# Binding the active-site face of a bacterial thioredoxin

The active-site face of this bacterial thioredoxin is an awkward surface to grip. Much of it consists of glycine, proline and loop backbone, with a tryptophan at one side and charged residues around the rim. A binder must bury these nonpolar groups while leaving the polar ones with partners. All structures and effects on binding here come from a prediction model and are presumably reasonable guesses, but none is measured.

Target sequence: MAASDVTACPSCGTRNRVPKVAQGVPRCASCKAALPWLVEADEGDFTEVAADRLPVLVDLWADWCGPCRLIAPAVEQASRDLAGRLKVVKVDVDRSPGISARYGVQGIPTLLVLRDGREVDRQVGASGADALLAWVRAAVDA

Starting minibinder, 75 residues: GYRLEIEPRRISRDKIEYRFFLRDRRTGERAYQLLYERYRDERGRPRERVTALAPPKSEEEKRALMRVHREFFLQ

This is the structural model for those sequences.
Amino acid sequence: MAASDVTACPSCGTRNRVPKVAQGVPRCASCKAALPWLVEADEGDFTEVAADRLPVLVDLWADWCGPCRLIAPAVEQASRDLAGRLKVVKVDVDRSPGISARYGVQGIPTLLVLRDGREVDRQVGASGADALLAWVRAAVDA
Amino acid sequence: GYRLEIEPRRISRDKIEYRFFLRDRRTGERAYQLLYERYRDERGRPRERVTALAPPKSEEEKRALMRVHREFFLQ
């Protein structure tokens, strides 16, 4: 919990803890730049973690899923590119089968875009990094 | 062990699917593990997409699946 929730600010390098839930946007303690917001959730906290005023990108993945590993860098890049405008929530479907069932997810990776806790878009399967990033940006801008 | 079976399927002029199955040599049963799609988008650009469909049911099946991922998608 403690060491894995610390990230370096992309702007100044200061190490910051990024919470799973916040009232506003996580910002660097030193330079105040918006921080990439990428957290994990499971059945115990998903409803609270995914309920944010920012658009939420939910990445449903599993350890055995090669295509999920292929897109993980692009999902991380989205959190950096859209810092202050996007919250990314990763869900391991093996640990949280109820979340997968709730959204009718059969194939992974599945990426969901939520606004005010409601699904407004989804992408099933691992696409190329540029296509994925363009899709996420368009969903955030909509 | 497991045998990889790949079934190509033409969906349209602009889209072909490759359905990847792992067949259990002991039982003869097979599982539909991966969908690999090649298509052109509305601007004619080539696109591809890979979807994992079934969790492996054993460590042996998981190892077989991960070999497929490395051979076809993770290198």

The binder's fourth strand runs along the site, with V50 and A52 making backbone hydrogen bonds to target A126 and I108, respectively. Binder P55, P56 and K62 lie against target W64, K62 also pairs with target D63, and binder L34 and H69 meet target P67. Each mutant is built on, and compared with, the best design so far, called the template. Mutations always refer to the binder.

## R13E/A31T/Q33H/E71R

The binder is modified through R13E/A31T/Q33H/E71R, and its predicted affinity rises. These positions, in a loop, the third strand and the helix, have no steady target contact before or after. Binder A52 does gain packing against target I108, so the effect may be indirect, perhaps through how the strand is seated. All four mutations enter the template.

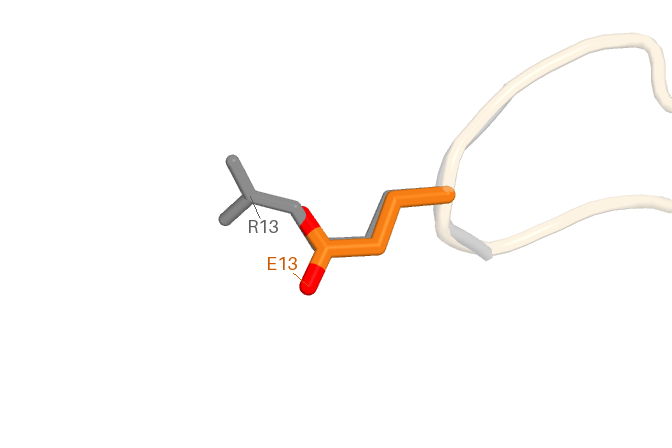
R13E, with the old side chain gray and the new one orange; target residues, blue in the close-ups, are too distant to appear here. Each close-up shows one of several predicted models, with close polar atoms joined by dashes; the text counts only contacts that most of the models share.

## R47Y/T51L/H69I

Note that R47Y/T51L/H69I is expected to weaken the complex. On the fourth strand, Y47 trades a salt bridge to target D130 for contact with target A131, and L51 additionally reaches target V124. In the helix, I69 touches target L70 but cannot make histidine's hydrogen bond to the backbone of target G66. The added nonpolar contact apparently fails to repay the lost polar bonds. The template stays.

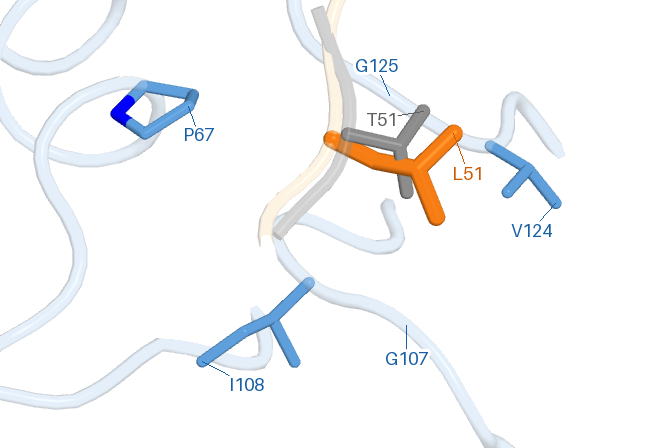
T51L beside target G107, V124 and G125.

## R49K/A52E/P56D/L74D

The predicted consequence of R49K/A52E/P56D/L74D is much weaker binding. E52 keeps alanine's contacts, but that places a carboxylate among target W64, C65, P67 and I108, where shedding water is probably costly. D56 gives up proline's packing on target W64, and binder K62 switches from target D63 to D94. D74 gains a salt bridge to target R69, but the mutant as a whole is set aside.

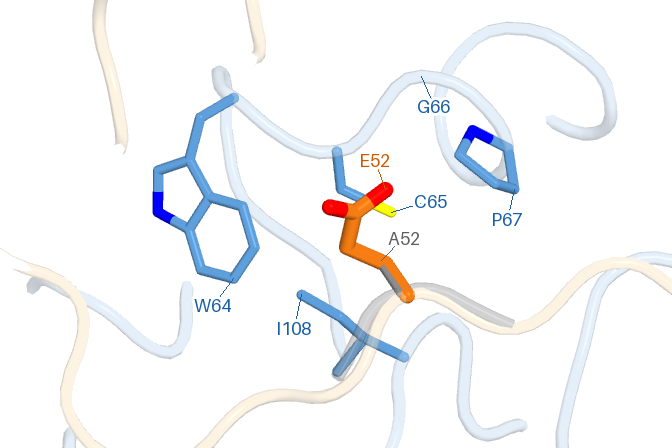
A52E among target W64, C65, P67 and I108.

## A52F/L65I/H69F

Computed against the template, A52F/L65I/H69F is strongly negative for binding. The binder adopts a different pose, with the backbone of F52 bonded to target Q106 instead of I108. F69 leaves target G66 and P67 for W64, while I65 loses a faint contact with that tryptophan. A phenyl ring may simply not fit where alanine sits.

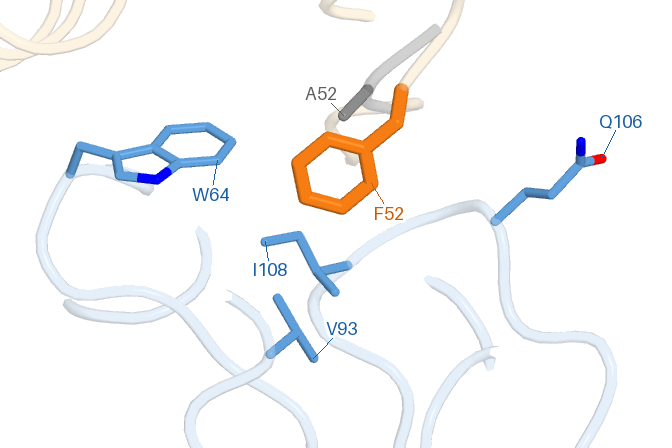
A52F near target W64, V93, Q106 and I108, with the old binder laid onto the new pose.

## L34F/A54D/P56L

With L34F/A54D/P56L, predicted affinity falls sharply. F34 still rests on target P67, and D54, like alanine, only grazes target W64. L56, however, scarcely reaches the tryptophan, and binder K62 loses both it and target D63. Proline restricts the backbone and packs well on aromatic rings, so its removal plausibly loosens this corner.

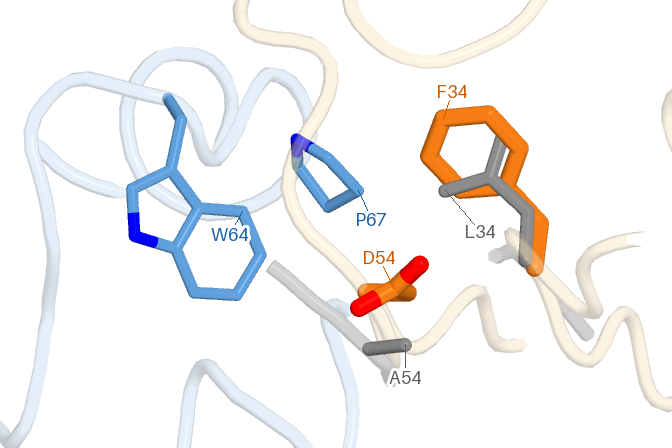
L34F and A54D with target P67 and W64.

## V50E/A54N/K62I/L65K

V50E/A54N/K62I/L65K is expected to weaken the complex greatly. E50 preserves the backbone bond to target A126 but brings a charge against nonpolar target P67. I62 loses both of lysine's roles, the salt bridge to target D63 and the packing on W64. N54 remains peripheral, and K65 has no steady contact. Positions 50 and 62 are the likeliest sources of the loss.

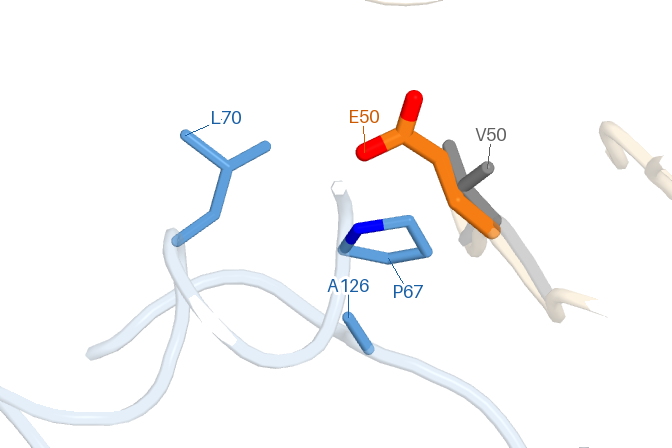
V50E near target P67, L70 and A126.

## R47H/R49V/V50F/H69L

Weaker predicted binding follows from R47H/R49V/V50F/H69L. V49 settles against target G125 and S127, and F50 keeps valine's contacts. But H47 drops the salt bridge to target D130, and L69 drops the hydrogen bond to target G66. As with R47Y/T51L/H69I, binder A52 also loses target I108 and binder K62 loses target W64, suggesting that the disturbance spreads.

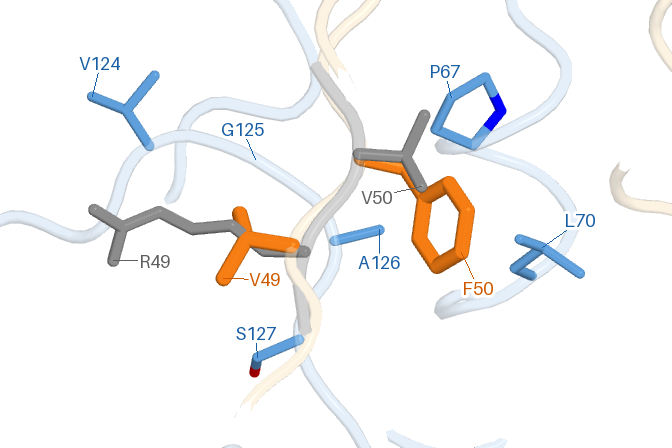
V50F and R49V beside target P67, L70 and the V124–S127 stretch.

## V50I/A52I/P56I/K62E

Relative to the template, V50I/A52I/P56I/K62E computes as far worse for binding. I50 behaves like valine, but the branched I52 no longer packs against target I108. I56 hardly reaches target W64, and E62 puts an acid where lysine paired with target D63. Binder L34 and H69 also come off target P67, so the losses span the site.

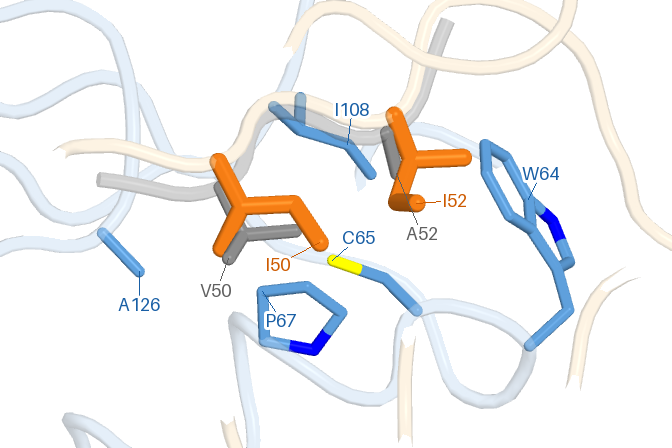
A52I and V50I with target W64, C65, P67, I108 and A126.

## A52R/A54P/F73H

Under A52R/A54P/F73H, predicted affinity drops steeply. The model cannot place this mutant reliably, so there are no new contacts to interpret. Arginine is long and charged for alanine's snug position, and proline at 54 could distort the loop that follows, but both explanations are conjecture. The replaced F73 only brushes target L70 in the template.

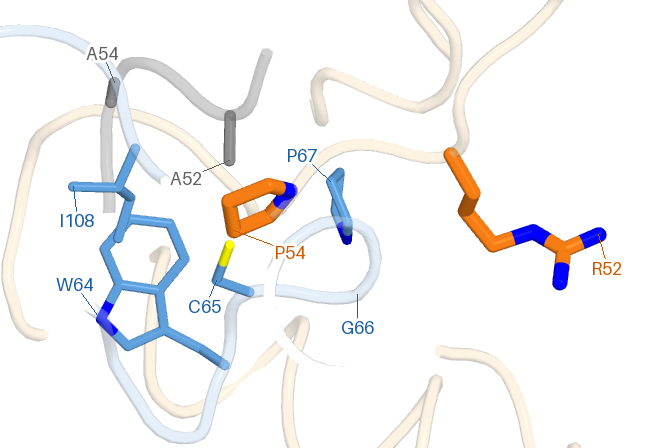
A52R and A54P near target W64, C65, P67 and I108, with the mutant laid onto the template's pose.

## A54V/L65F/H69Y

Note that A54V/L65F/H69Y is predicted to leave the complex much weaker. Y69 retains the hydrogen bond to target G66, F65 gains packing on target W64, and V54 stays marginal. The only contact lost is between binder L74 and target L70. The contacts do not explain so large a decline.

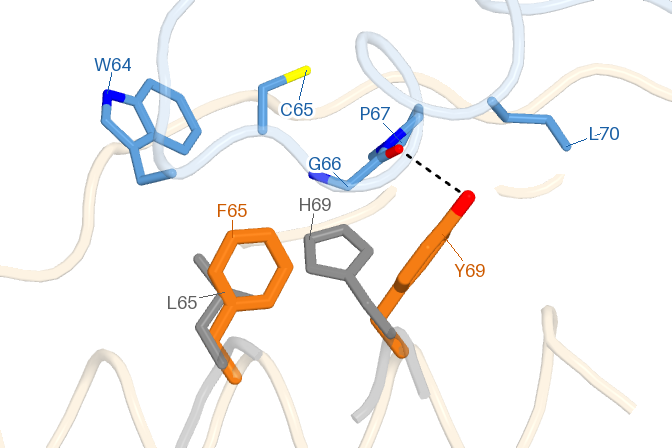
H69Y and L65F beside target W64, G66, P67 and L70.

## E13D/I16Y/V50L/A52N

The expected consequence of E13D/I16Y/V50L/A52N is weakened binding. Positions 13 and 16 make no steady target contact, and L50 reproduces valine's contacts. N52 keeps its backbone bond to target I108 but loses the packing against it. A polar amide probably suits this nonpolar spot less well than a methyl group.

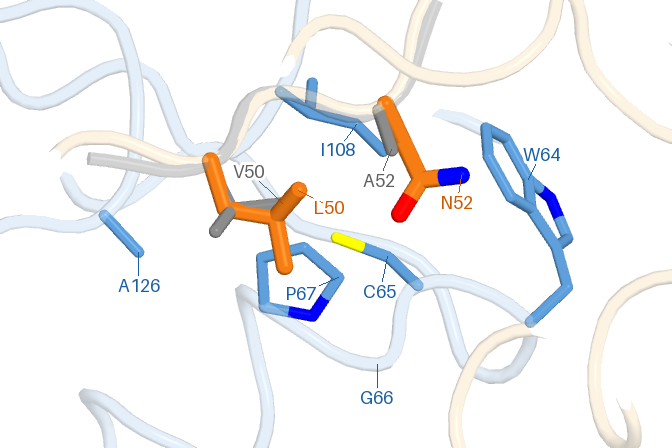
A52N and V50L with target W64, C65, P67, I108 and A126.

## Y32P/M66Q/L74E

Computed against the template, Y32P/M66Q/L74E is positive for binding. E74, in the binder's terminal loop, exchanges packing on target L70 for a salt bridge to target R69, and binder H69 takes up contact with that leucine. Q66 gives up methionine's contact with target W64, while position 32 stays off the interface. The charge pair is a plausible contributor, although it is not isolated, and D74 makes the same pair in an unfavorable mutant. All three mutations join the template.

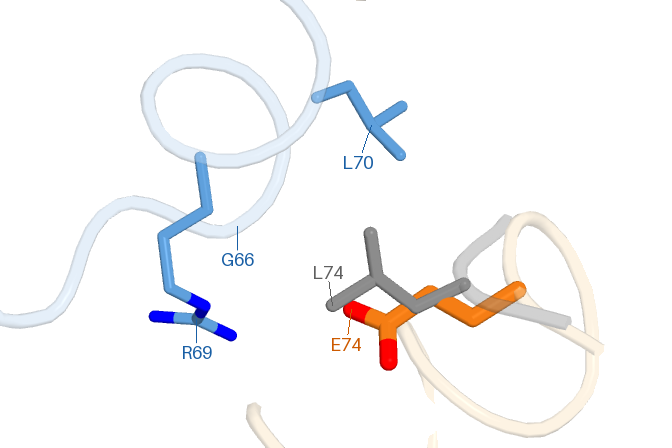
L74E beside target G66, R69 and L70.

## R47M/L53K/P55Q

When the binder is modified through R47M/L53K/P55Q, its predicted affinity falls a long way. The pose changes, and M47, replacing an arginine that now only skims target A131, lies along target Q123 and G125–S127. K53 has no steady contact, and Q55 leaves target W64 for a faint approach to D94. Losing the proline may release the loop from the tryptophan.

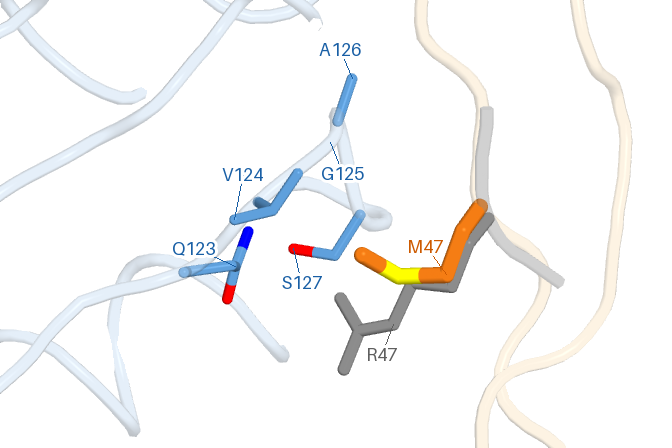
R47M along target Q123–S127, with the old binder laid onto the new pose.

## R49F/V50T/A52I

R49F/V50T/A52I is expected to weaken the complex substantially. F49 gains packing on target Q123, G125 and S127, and both backbone bonds survive. Yet I52 again fails to pack against target I108, binder L34 loses target P67, and binder K62 loses target D63. Extra bulk at 52 may shift the strand, while T50 brings a hydroxyl to a nonpolar contact.

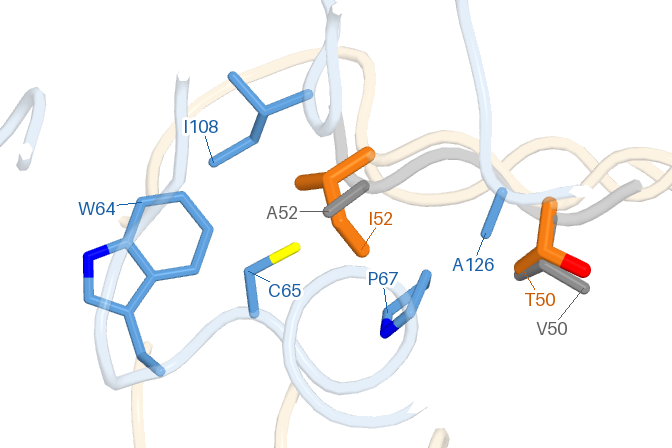
A52I and V50T with target W64, C65, P67, I108 and A126.

## R49N/A52L/P55R/H69F

The modelled result of R49N/A52L/P55R/H69F is far weaker binding. In an altered pose, L52 loses the backbone bond to target I108 and only grazes target W64 and Q106. N49 and R55 make glancing contacts, and F69 moves to target W64 and C65. Both mutants that combine a larger residue at 52 with F69 change pose, so the two effects cannot be separated.

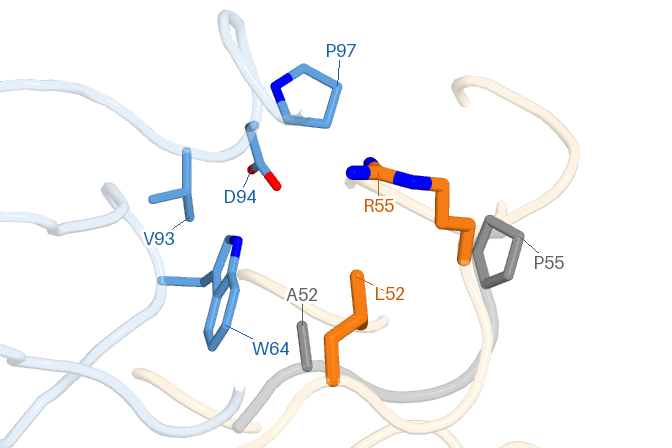
A52L and P55R near target W64, V93, D94 and P97, with the old binder laid onto the new pose.

## R49L/V50R/L53I/P56E

Compared with the template, R49L/V50R/L53I/P56E is strongly unfavorable for predicted binding. L49 packs along target G125–S127, R50 reaches target L70, and I53 stays marginal. Binder A54 gains a backbone bond to target Q106, but E56 and binder P55 both leave target W64, and binder K62 leaves target D63. The loop seems to trade the tryptophan for a less useful partner.

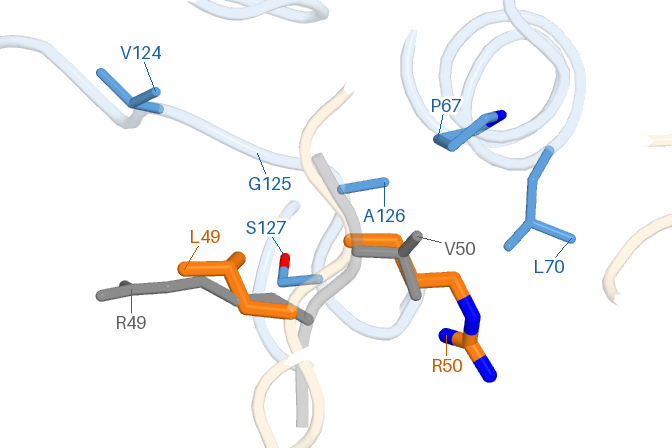
V50R and R49L beside target P67, L70 and V124–S127.

## R49E/A52Y/P55Y/P56V

With R49E/A52Y/P55Y/P56V, the binder's predicted affinity declines severely. No dependable binding geometry emerges. The mutant replaces the small residue at 52 with an aromatic ring and removes both prolines that rest on target W64. Either change could be responsible, and a role for E49 cannot be excluded.

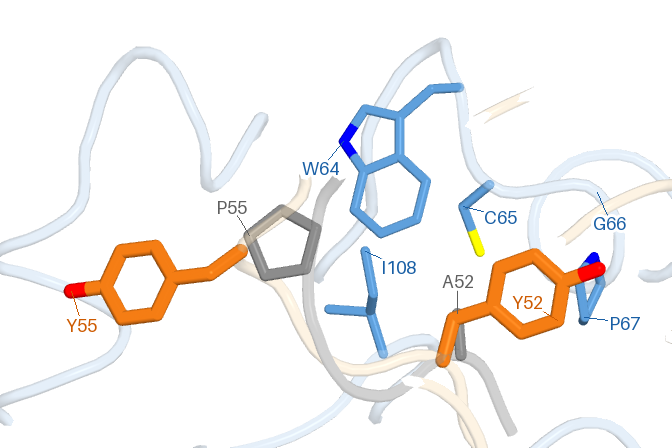
A52Y and P55Y with target W64, C65, P67 and I108.

## R47H/V50A/K62I

Note that R47H/V50A/K62I is expected to make the complex much weaker. A50 keeps the backbone bond to target A126 but offers less surface to target P67, which binder A52 no longer touches. H47 has no steady contact, and I62 again forfeits target D63 and W64. A new hydrogen bond from binder R49 to the backbone of target V124 apparently does not compensate.

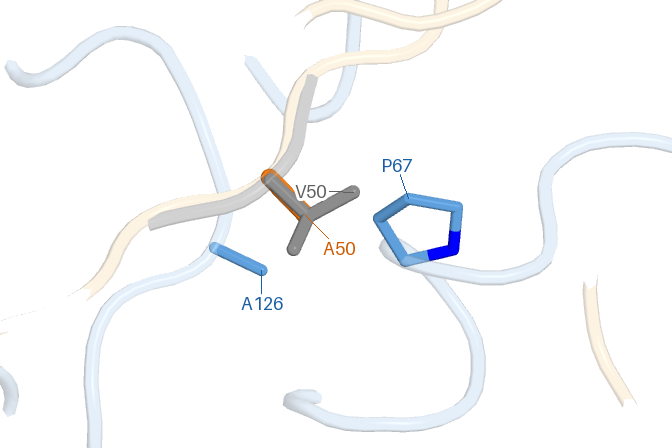
V50A beside target P67 and A126.

## The design with R13E/A31T/Y32P/Q33H/M66Q/E71R/L74E

The best design overall is the template obtained with Y32P/M66Q/L74E. Its predicted binding is far better than that of the starting design, and its interface is modelled with confidence.

Final sequence: GYRLEIEPRRISEDKIEYRFFLRDRRTGERTPHLLYERYRDERGRPRERVTALAPPKSEEEKRALQRVHRRFFEQ

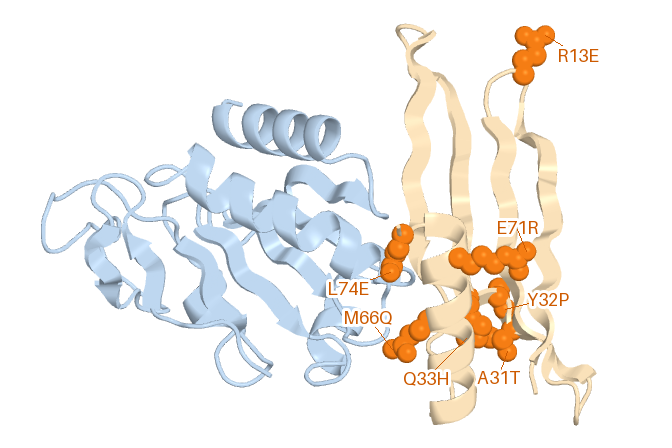
The final complex, with the target pale blue, the binder pale orange and the side chains that differ from the start shown as orange spheres.

## What this target wants

The predictions favor a strand that bonds through its backbone to target A126 and I108, from binder positions 50 and 52. Alanine suits 52, where it fits among target W64, C65, P67 and I108; every mutant with a larger residue there fares worse. At 50, compact, nonpolar valine is favored against target P67, alongside binder L34. Between the two bonds, binder T51 lies over target G107 and G125.

Around target W64, the model prefers prolines at binder 55 and 56 and a lysine at 62, whose chain packs on the ring while its charge pairs with target D63. Histidine at binder 69 covers target G66, P67 and L70, and no mutant with an aliphatic or larger aromatic replacement improves on it. At the rim, glutamate at binder 74 complements target R69.

The predictions argue against bulk or charge at 52, charge at 50, and removal of the two prolines or the lysine. Extra hydrophobic contact near target G125 does not rescue any mutant that gains it. Because mutations always come in groups, these preferences are inferences from recurring patterns. Both improvements leave the central strand intact and change only residues around or away from it.